Researcher: The target is 4-formylbenzenesulfonate dehydrogenase TsaC1/TsaC2: MENLKNQRILIIGGSSGMGLACARRLASKGAHVIIASRSQASLDAALTTVPGSASAHVVDFSSESSLEALFSAVGRIDHLVLAASSSAAWGPFRDVSGAVLLKAFEQKALGYWQSIRAALPHLRKDGSVTLLSGTASRTALMHTAGLAAINGAITQMGQTLAMELAPLRVNVVSPGLIDTPAYDHLSREAKTALFDGMIKDLHVGRAGTSEEVAQAMEFVITNDFTTGALIDIDGGSR

The starting minibinder is: MGPELSLEELIKLLMEIANIDDEEERHEKGGKLIQRVVLQYLDKKKKGTVTEESEQSFESVIEFPKFIFQ

Co-folded model of the target and the binder:
Amino acid sequence: MENLKNQRILIIGGSSGMGLACARRLASKGAHVIIASRSQASLDAALTTVPGSASAHVVDFSSESSLEALFSAVGRIDHLVLAASSSAAWGPFRDVSGAVLLKAFEQKALGYWQSIRAALPHLRKDGSVTLLSGTASRTALMHTAGLAAINGAITQMGQTLAMELAPLRVNVVSPGLIDTPAYDHLSREAKTALFDGMIKDLHVGRAGTSEEVAQAMEFVITNDFTTGALIDIDGGSR
Amino acid sequence: MGPELSLEELIKLLMEIANIDDEEERHEKGGKLIQRVVLQYLDKKKKGTVTEESEQSFESVIEFPKFIFQ
Repeated sequence: MENLKNQRILIIGGSSGMGLACARRLASKGAHVIIASRSQASLDAALTTVPGSASAHVVDFSSESSLEALFSAVGRIDHLVLAASSSAAWGPFRDVSGAVLLKAFEQKALGYWQSIRAALPHLRKDGSVTLLSGTASRTALMHTAGLAAINGAITQMGQTLAMELAPLRVNVVSPGLIDTPAYDHLSREAKTALFDGMIKDLHVGRAGTSEEVAQAMEFVITNDFTTGALIDIDGGSR
Repeated sequence: MGPELSLEELIKLLMEIANIDDEEERHEKGGKLIQRVVLQYLDKKKKGTVTEESEQSFESVIEFPKFIFQ
């Protein structure tokens, strides 16, 4: 708890999934965690599950004025975490229009860009930024040119910002197959068969957990020698 | 279970689902389509009627959650 005690950590995308797992983990170790997302209902539900000192704020990071309002309300932070999800721009390359790609890009890579710009006047100079990237950023996969453009941009942006904004640390965490409540729409039979197929080529032979991703996020937040890193948390899915 | 989709029909539906902005809607519709394809595939395996196209359909839904549930 004392390692993170009194540190202020803003998590955009912190109301669900891996962002929420990160929020819970850091709060349990004494951080003051601020979760932000587009949905007040999701924030209200998520906040009830976060231990210790926590607060919640609505934000639309596609809007610079929304980000300005967020940072005016939150004030100074030690660390920023960007854990957004987006529509995927997935499909046969010939069938994914430029408009579909731009929409998906705006929902993640552009939002990350704007969030970092808005955060800089409020971030401690030797604090950190953590970016969740994702599948296809470095691996060729069928029908994923859109994801590659989005997650590849995030990955390279993180490396450049680590150099340019030093001593601010900037790191990318790239999760693979994670067993989350997103799969709760499947019957037990269907989920078992799906996971049996998905894990067959994973070196560790199972899906990861949101807590295992949160462990990696805590590591890059708290390790002062780690910057410009890309950390794959994927069970060896490459 | 519902009527069997061709591979082309399946890919079009997966693209539409991937483009849904609302995360909960995307997850719900994605889960329902994935379940339909998986259960149809398991039935074909049990009956010994798996085809190259049904194998390709199953392979498509196995990769898909990495792109929309993460």

Modeller: All structures and changes in binding here come from computation, not measurement.

Researcher: The first step is H27K, at a binder histidine in helix 2 that rests against target A182. What happens?

Modeller: It is predicted to weaken binding, so the starting sequence remains the working design. Lysine still meets A182, while binder N19 loses a backbone hydrogen bond to target K103. The local contacts offer no clear cause.

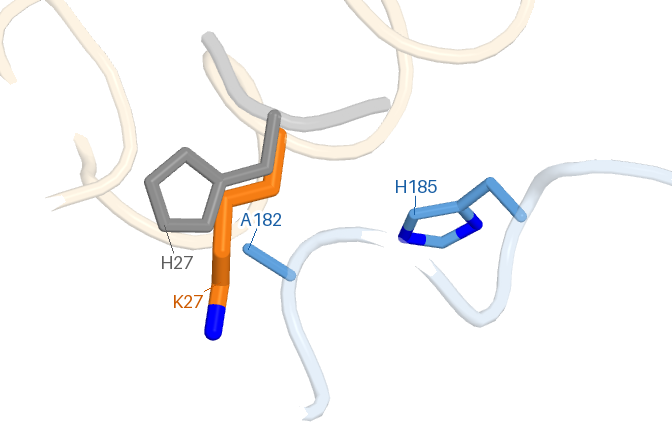
H27K near target A182 and H185, with the old side chain gray, the new one orange and target residues blue. These views use one predicted model apiece and draw its polar contacts as dashes; only those that persist from model to model count as bonds in the text.

Researcher: Binder L39, in the same helix, lies against target E189 and A190. What about L39W?

Modeller: Weaker binding is predicted, and leucine stays. Tryptophan only grazes those residues and target S187, suggesting that its broad ring cannot settle where leucine fits.

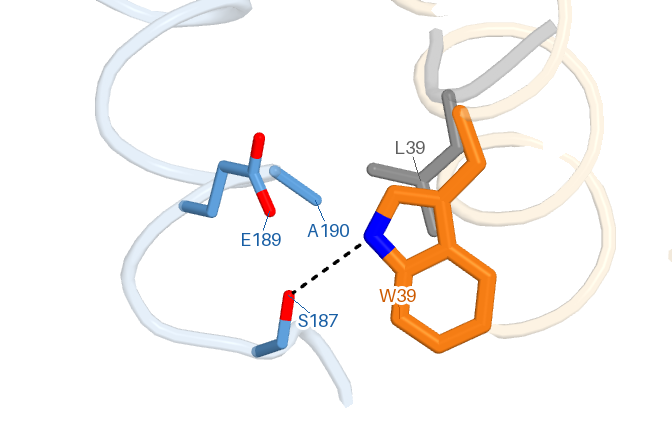
L39W beside target S187, E189 and A190.

Researcher: And I62V, where binder helix 3 meets target G197 and M198?

Modeller: Predicted binding is essentially unchanged, so I62 stays. Valine reaches both residues, apparently without needing the extra carbon. Binder N19 again loses its backbone bond to target K103, so that loss alone is unlikely to explain the earlier setbacks.

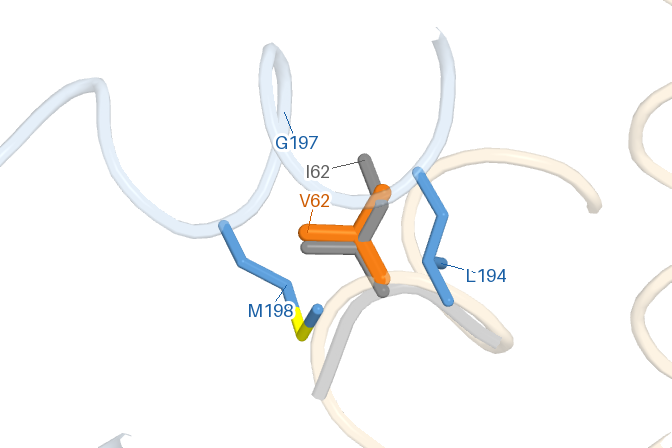
I62V with target L194, G197 and M198.

Researcher: Binder F67 in helix 3 touches target W90, T135, L141, T144 and L147. How does F67I fare?

Modeller: It makes little difference to predicted binding and is not kept. Isoleucine retains only W90 and T144, which may be the part of this patch that matters.

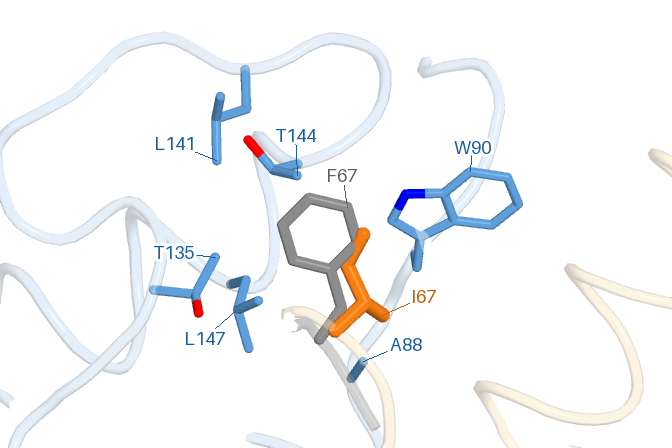
F67I among target A88, W90, T135, L141, T144 and L147.

Researcher: Nearby, binder F69 sits against target A182 and Y183. What does F69L do?

Modeller: Binding is predicted to hold steady, and F69 remains. Leucine keeps Y183, while binder K66 and Q70 reach target L177, perhaps offsetting the lost A182 contact.

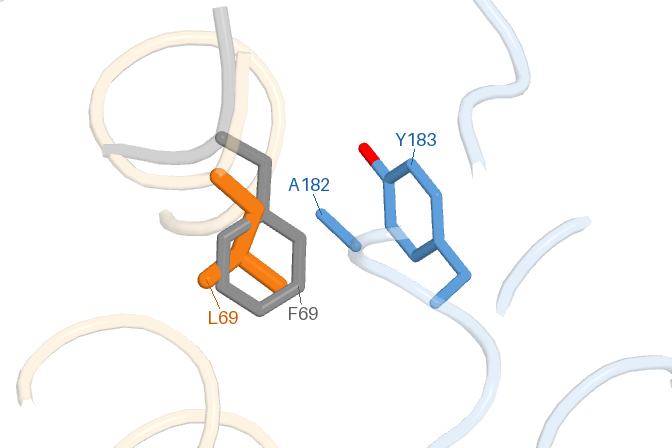
F69L next to target A182 and Y183.

Researcher: What of I20N, at a binder loop position that just brushes target S87?

Modeller: No real change is predicted, so it is set aside. Asparagine is equally peripheral. Neighbouring binder N19 trades its backbone bond to target K103 for hydrogen bonds to the backbone of target A89 and W90, seemingly an even exchange.

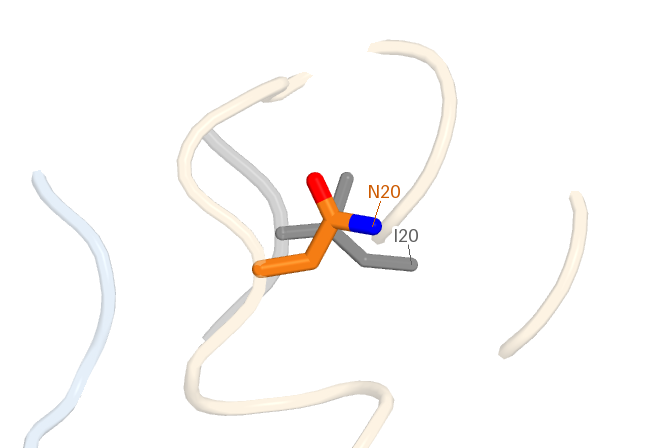
The binder's I20N substitution in close-up.

Researcher: In that loop, binder D21 hydrogen-bonds to target Q107. What follows from D21S?

Modeller: Predicted binding stays level, and the working design keeps D21. Serine loses the bond and only skims target S87, K103 and Q107. The bond may be worth little because water competes for the same groups.

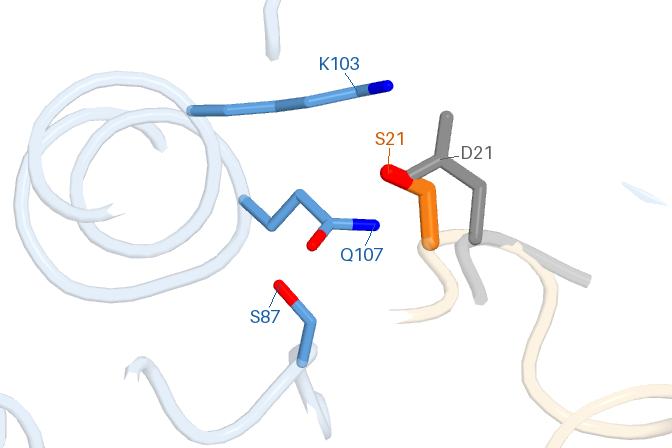
D21S near target S87, K103 and Q107.

Researcher: Binder K66 in helix 3 has only a glancing contact with target T135. And K66N?

Modeller: The substitution is neutral in the prediction and is not adopted. Asparagine lies against target L177, but a polar amide probably gains little from a hydrocarbon neighbour.

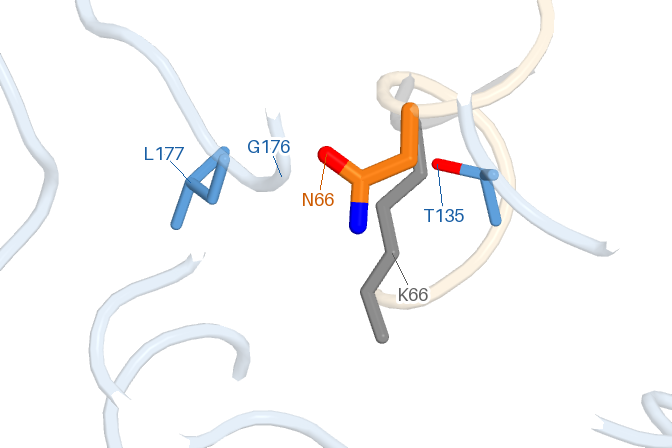
K66N with target T135, G176 and L177.

Researcher: Binder M15 in helix 1 spans target W90, G91, P92 and D95. How about M15A?

Modeller: Binding is expected to be about the same, so methionine stays. Alanine touches only W90. Binder N19 picks up bonds to the backbone of target A89 and W90, and binder R26 meets target S87, which may compensate.

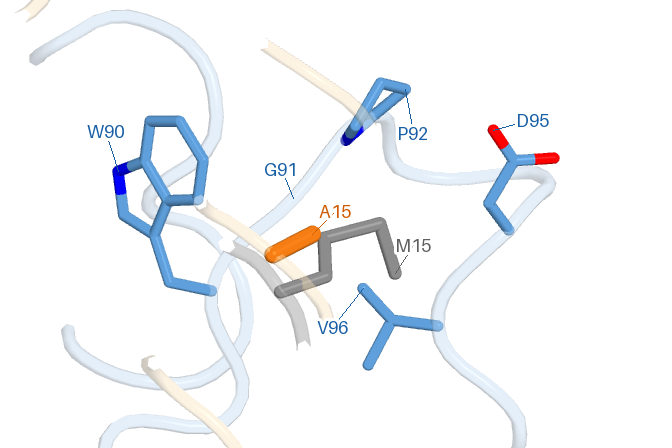
M15A beside target W90, G91, P92, D95 and V96.

Researcher: Back at binder H27, against target A182, what does H27R give?

Modeller: It leaves predicted binding where it was, and histidine is retained. Arginine keeps the A182 contact. Since it is positive like lysine, charge alone is unlikely to explain the H27K result.

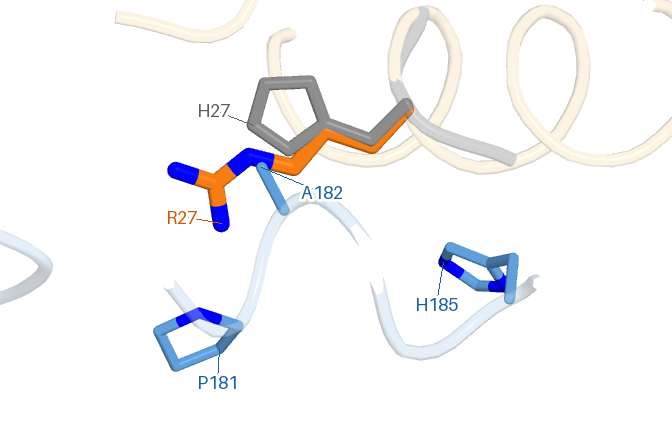
H27R near target P181, A182 and H185.

Researcher: Binder P65 in helix 3 nestles against target Y183, L194 and M198. What happens with P65L?

Modeller: The prediction shows no appreciable shift, so proline stays. Leucine touches the same residues. Elsewhere, binder A18 and N19 gain hydrogen bonds to the target loop around S87 while binder E23 and R26 lose theirs, changes that may cancel.

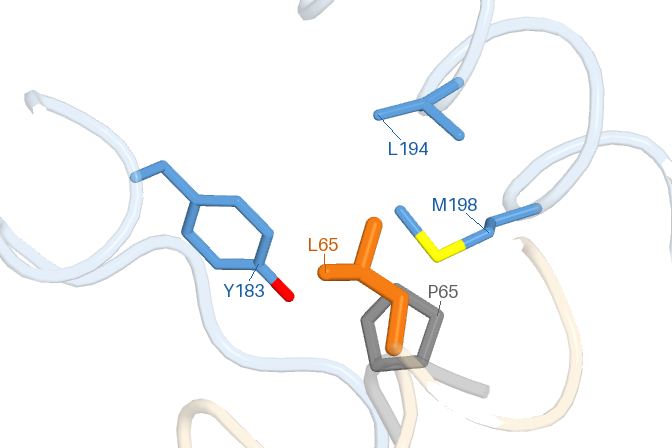
P65L among target Y183, L194 and M198.

Researcher: And D21Q, replacing the binder aspartate bonded to target Q107?

Modeller: It is predicted neither to strengthen nor to weaken binding, and is left out. Glutamine hydrogen-bonds to target S87 and Q107 and leans on K103. Taken with D21S, this suggests that polar contacts here count for little.

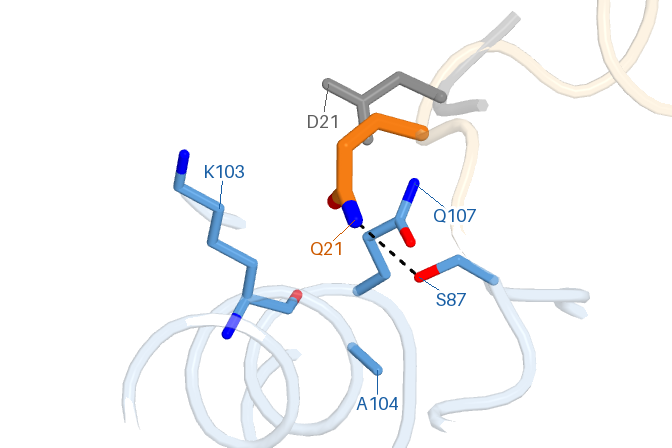
D21Q with target S87, K103, A104 and Q107.

Researcher: What does I20V do to the binder position at the fringe of target S87?

Modeller: Modelled binding hardly moves, and isoleucine remains. Valine makes the same faint contact, so the missing carbon probably contributes little.

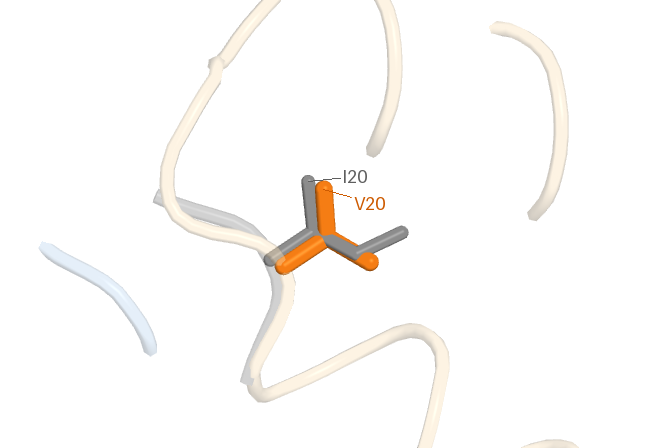
A close view of binder substitution I20V.

Researcher: Binder Q35 in helix 2 touches target L186 and A190 and hydrogen-bonds to the backbone and side chain of S187. How does Q35I turn out?

Modeller: It is predicted to weaken binding greatly, so glutamine stays. Isoleucine contacts target H185 and L186 but loses A190 and the bonds to S187. Its branched, nonpolar side chain cannot replace the amide, which likely anchors this helix to the target loop.

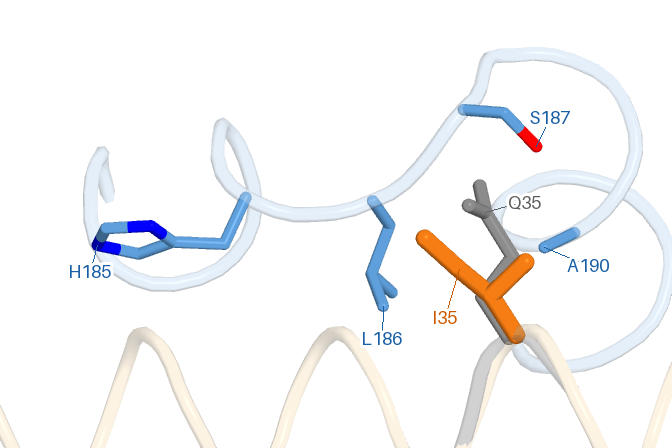
Q35I beside target H185, L186, S187 and A190.

Researcher: What about I20H, again where the binder loop brushes target S87?

Modeller: Comparable binding is predicted, and the working design is unaltered. Histidine also only grazes S87. Binder D21 loses its bond to target Q107, another hint that this bond is dispensable.

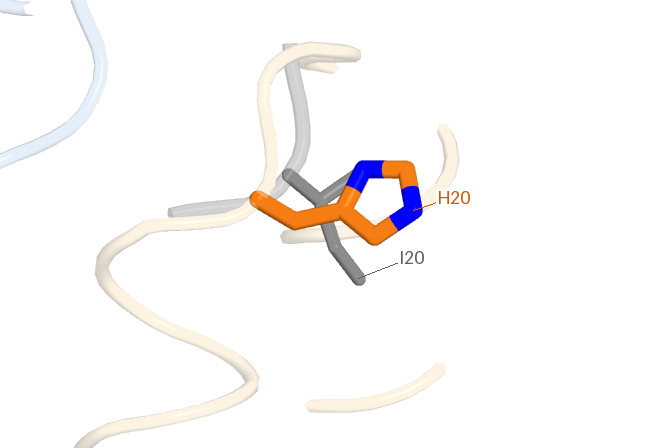
The I20H substitution on the binder.

Researcher: Binder F64 in helix 3 lies against target W90. What comes of F64A?

Modeller: This step is predicted to strengthen binding, and F64A joins the working design. Alanine has no lasting target contact. Binder K66 takes over from F67 against target T135, and binder P65 loses target L194. These contacts do not explain the gain, though removing a bulky ring might let the helix sit more comfortably.

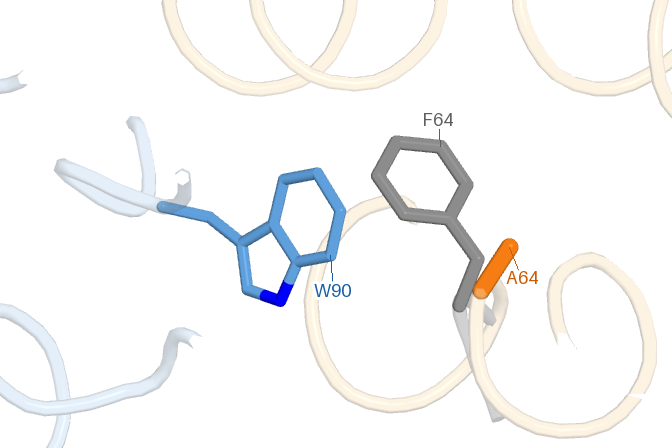
F64A next to target W90.

Researcher: With A64 in place, what about I17V, at a binder helix 1 position with no persistent target contact?

Modeller: Predicted binding is much the same, so I17 stays. Valine also makes no stable contact, as might be expected of a conservative change off the interface.

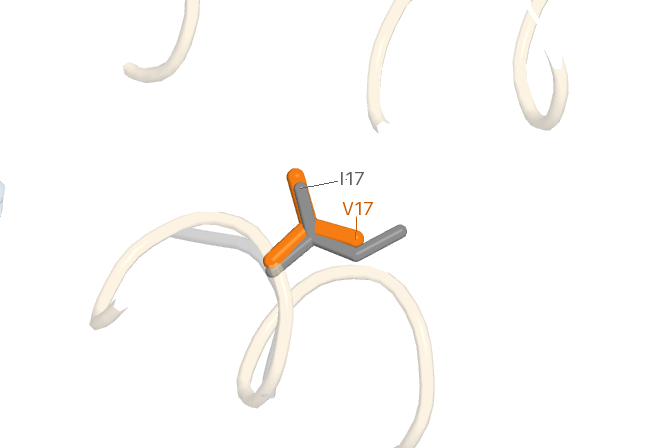
Binder substitution I17V, seen close up.

Researcher: In the working design, binder P65 touches target Y183 and M198. What does P65A do?

Modeller: Stronger binding is predicted, and the substitution is kept. Alanine meets target L194 instead, while binder A64 reaches target W90 and binder K66 reaches target L177. Binder R26 loses its bond to the backbone of target S86. Alanine suits a helix better than proline, but so does leucine, which was neutral alongside F64. Small size, or the neighbouring A64, may therefore matter too.

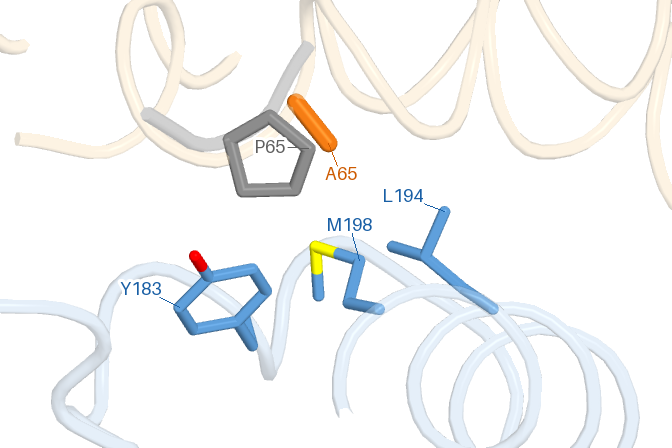
P65A with target Y183, L194 and M198.

Researcher: Which design comes out best overall?

Modeller: The one carrying F64A and P65A, which together are predicted to strengthen binding greatly over the start: MGPELSLEELIKLLMEIANIDDEEERHEKGGKLIQRVVLQYLDKKKKGTVTEESEQSFESVIEAAKFIFQ

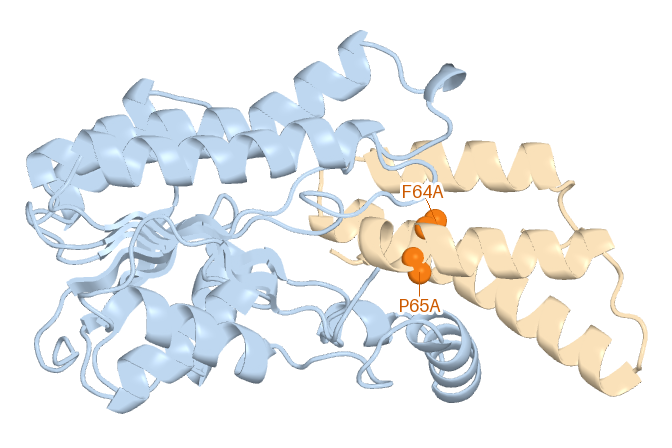
The whole final complex, with the target pale blue, the binder pale orange and the side chains changed by F64A and P65A as orange spheres.

Researcher: So what does this target want from a binder?

Modeller: The predictions favor a polar anchor amid nonpolar contacts. In helix 2, that means glutamine at binder position 35, bonded to target S187. Around it, the aliphatic binder residues I34, V38, L39 and L42 cover target L186, E189, A190, A193 and L194.

Target W90 is another focus, surrounded by binder L14, M15, A18, A64 and F67, while binder A18 and N19 hydrogen-bond to the backbone of that target loop. In helix 3, the predictions favor small alanines at 64 and 65, flanked by hydrophobic side chains at 62, 67 and 69, each of which tolerates a somewhat smaller replacement. Binder positions 20 and 21 accept varied side chains, and extra hydrogen bonds there bring no predicted benefit.

The substitutions to avoid on these predictions are lysine at binder position 27, bulky tryptophan at 39 and, above all, nonpolar isoleucine in place of the amide at 35.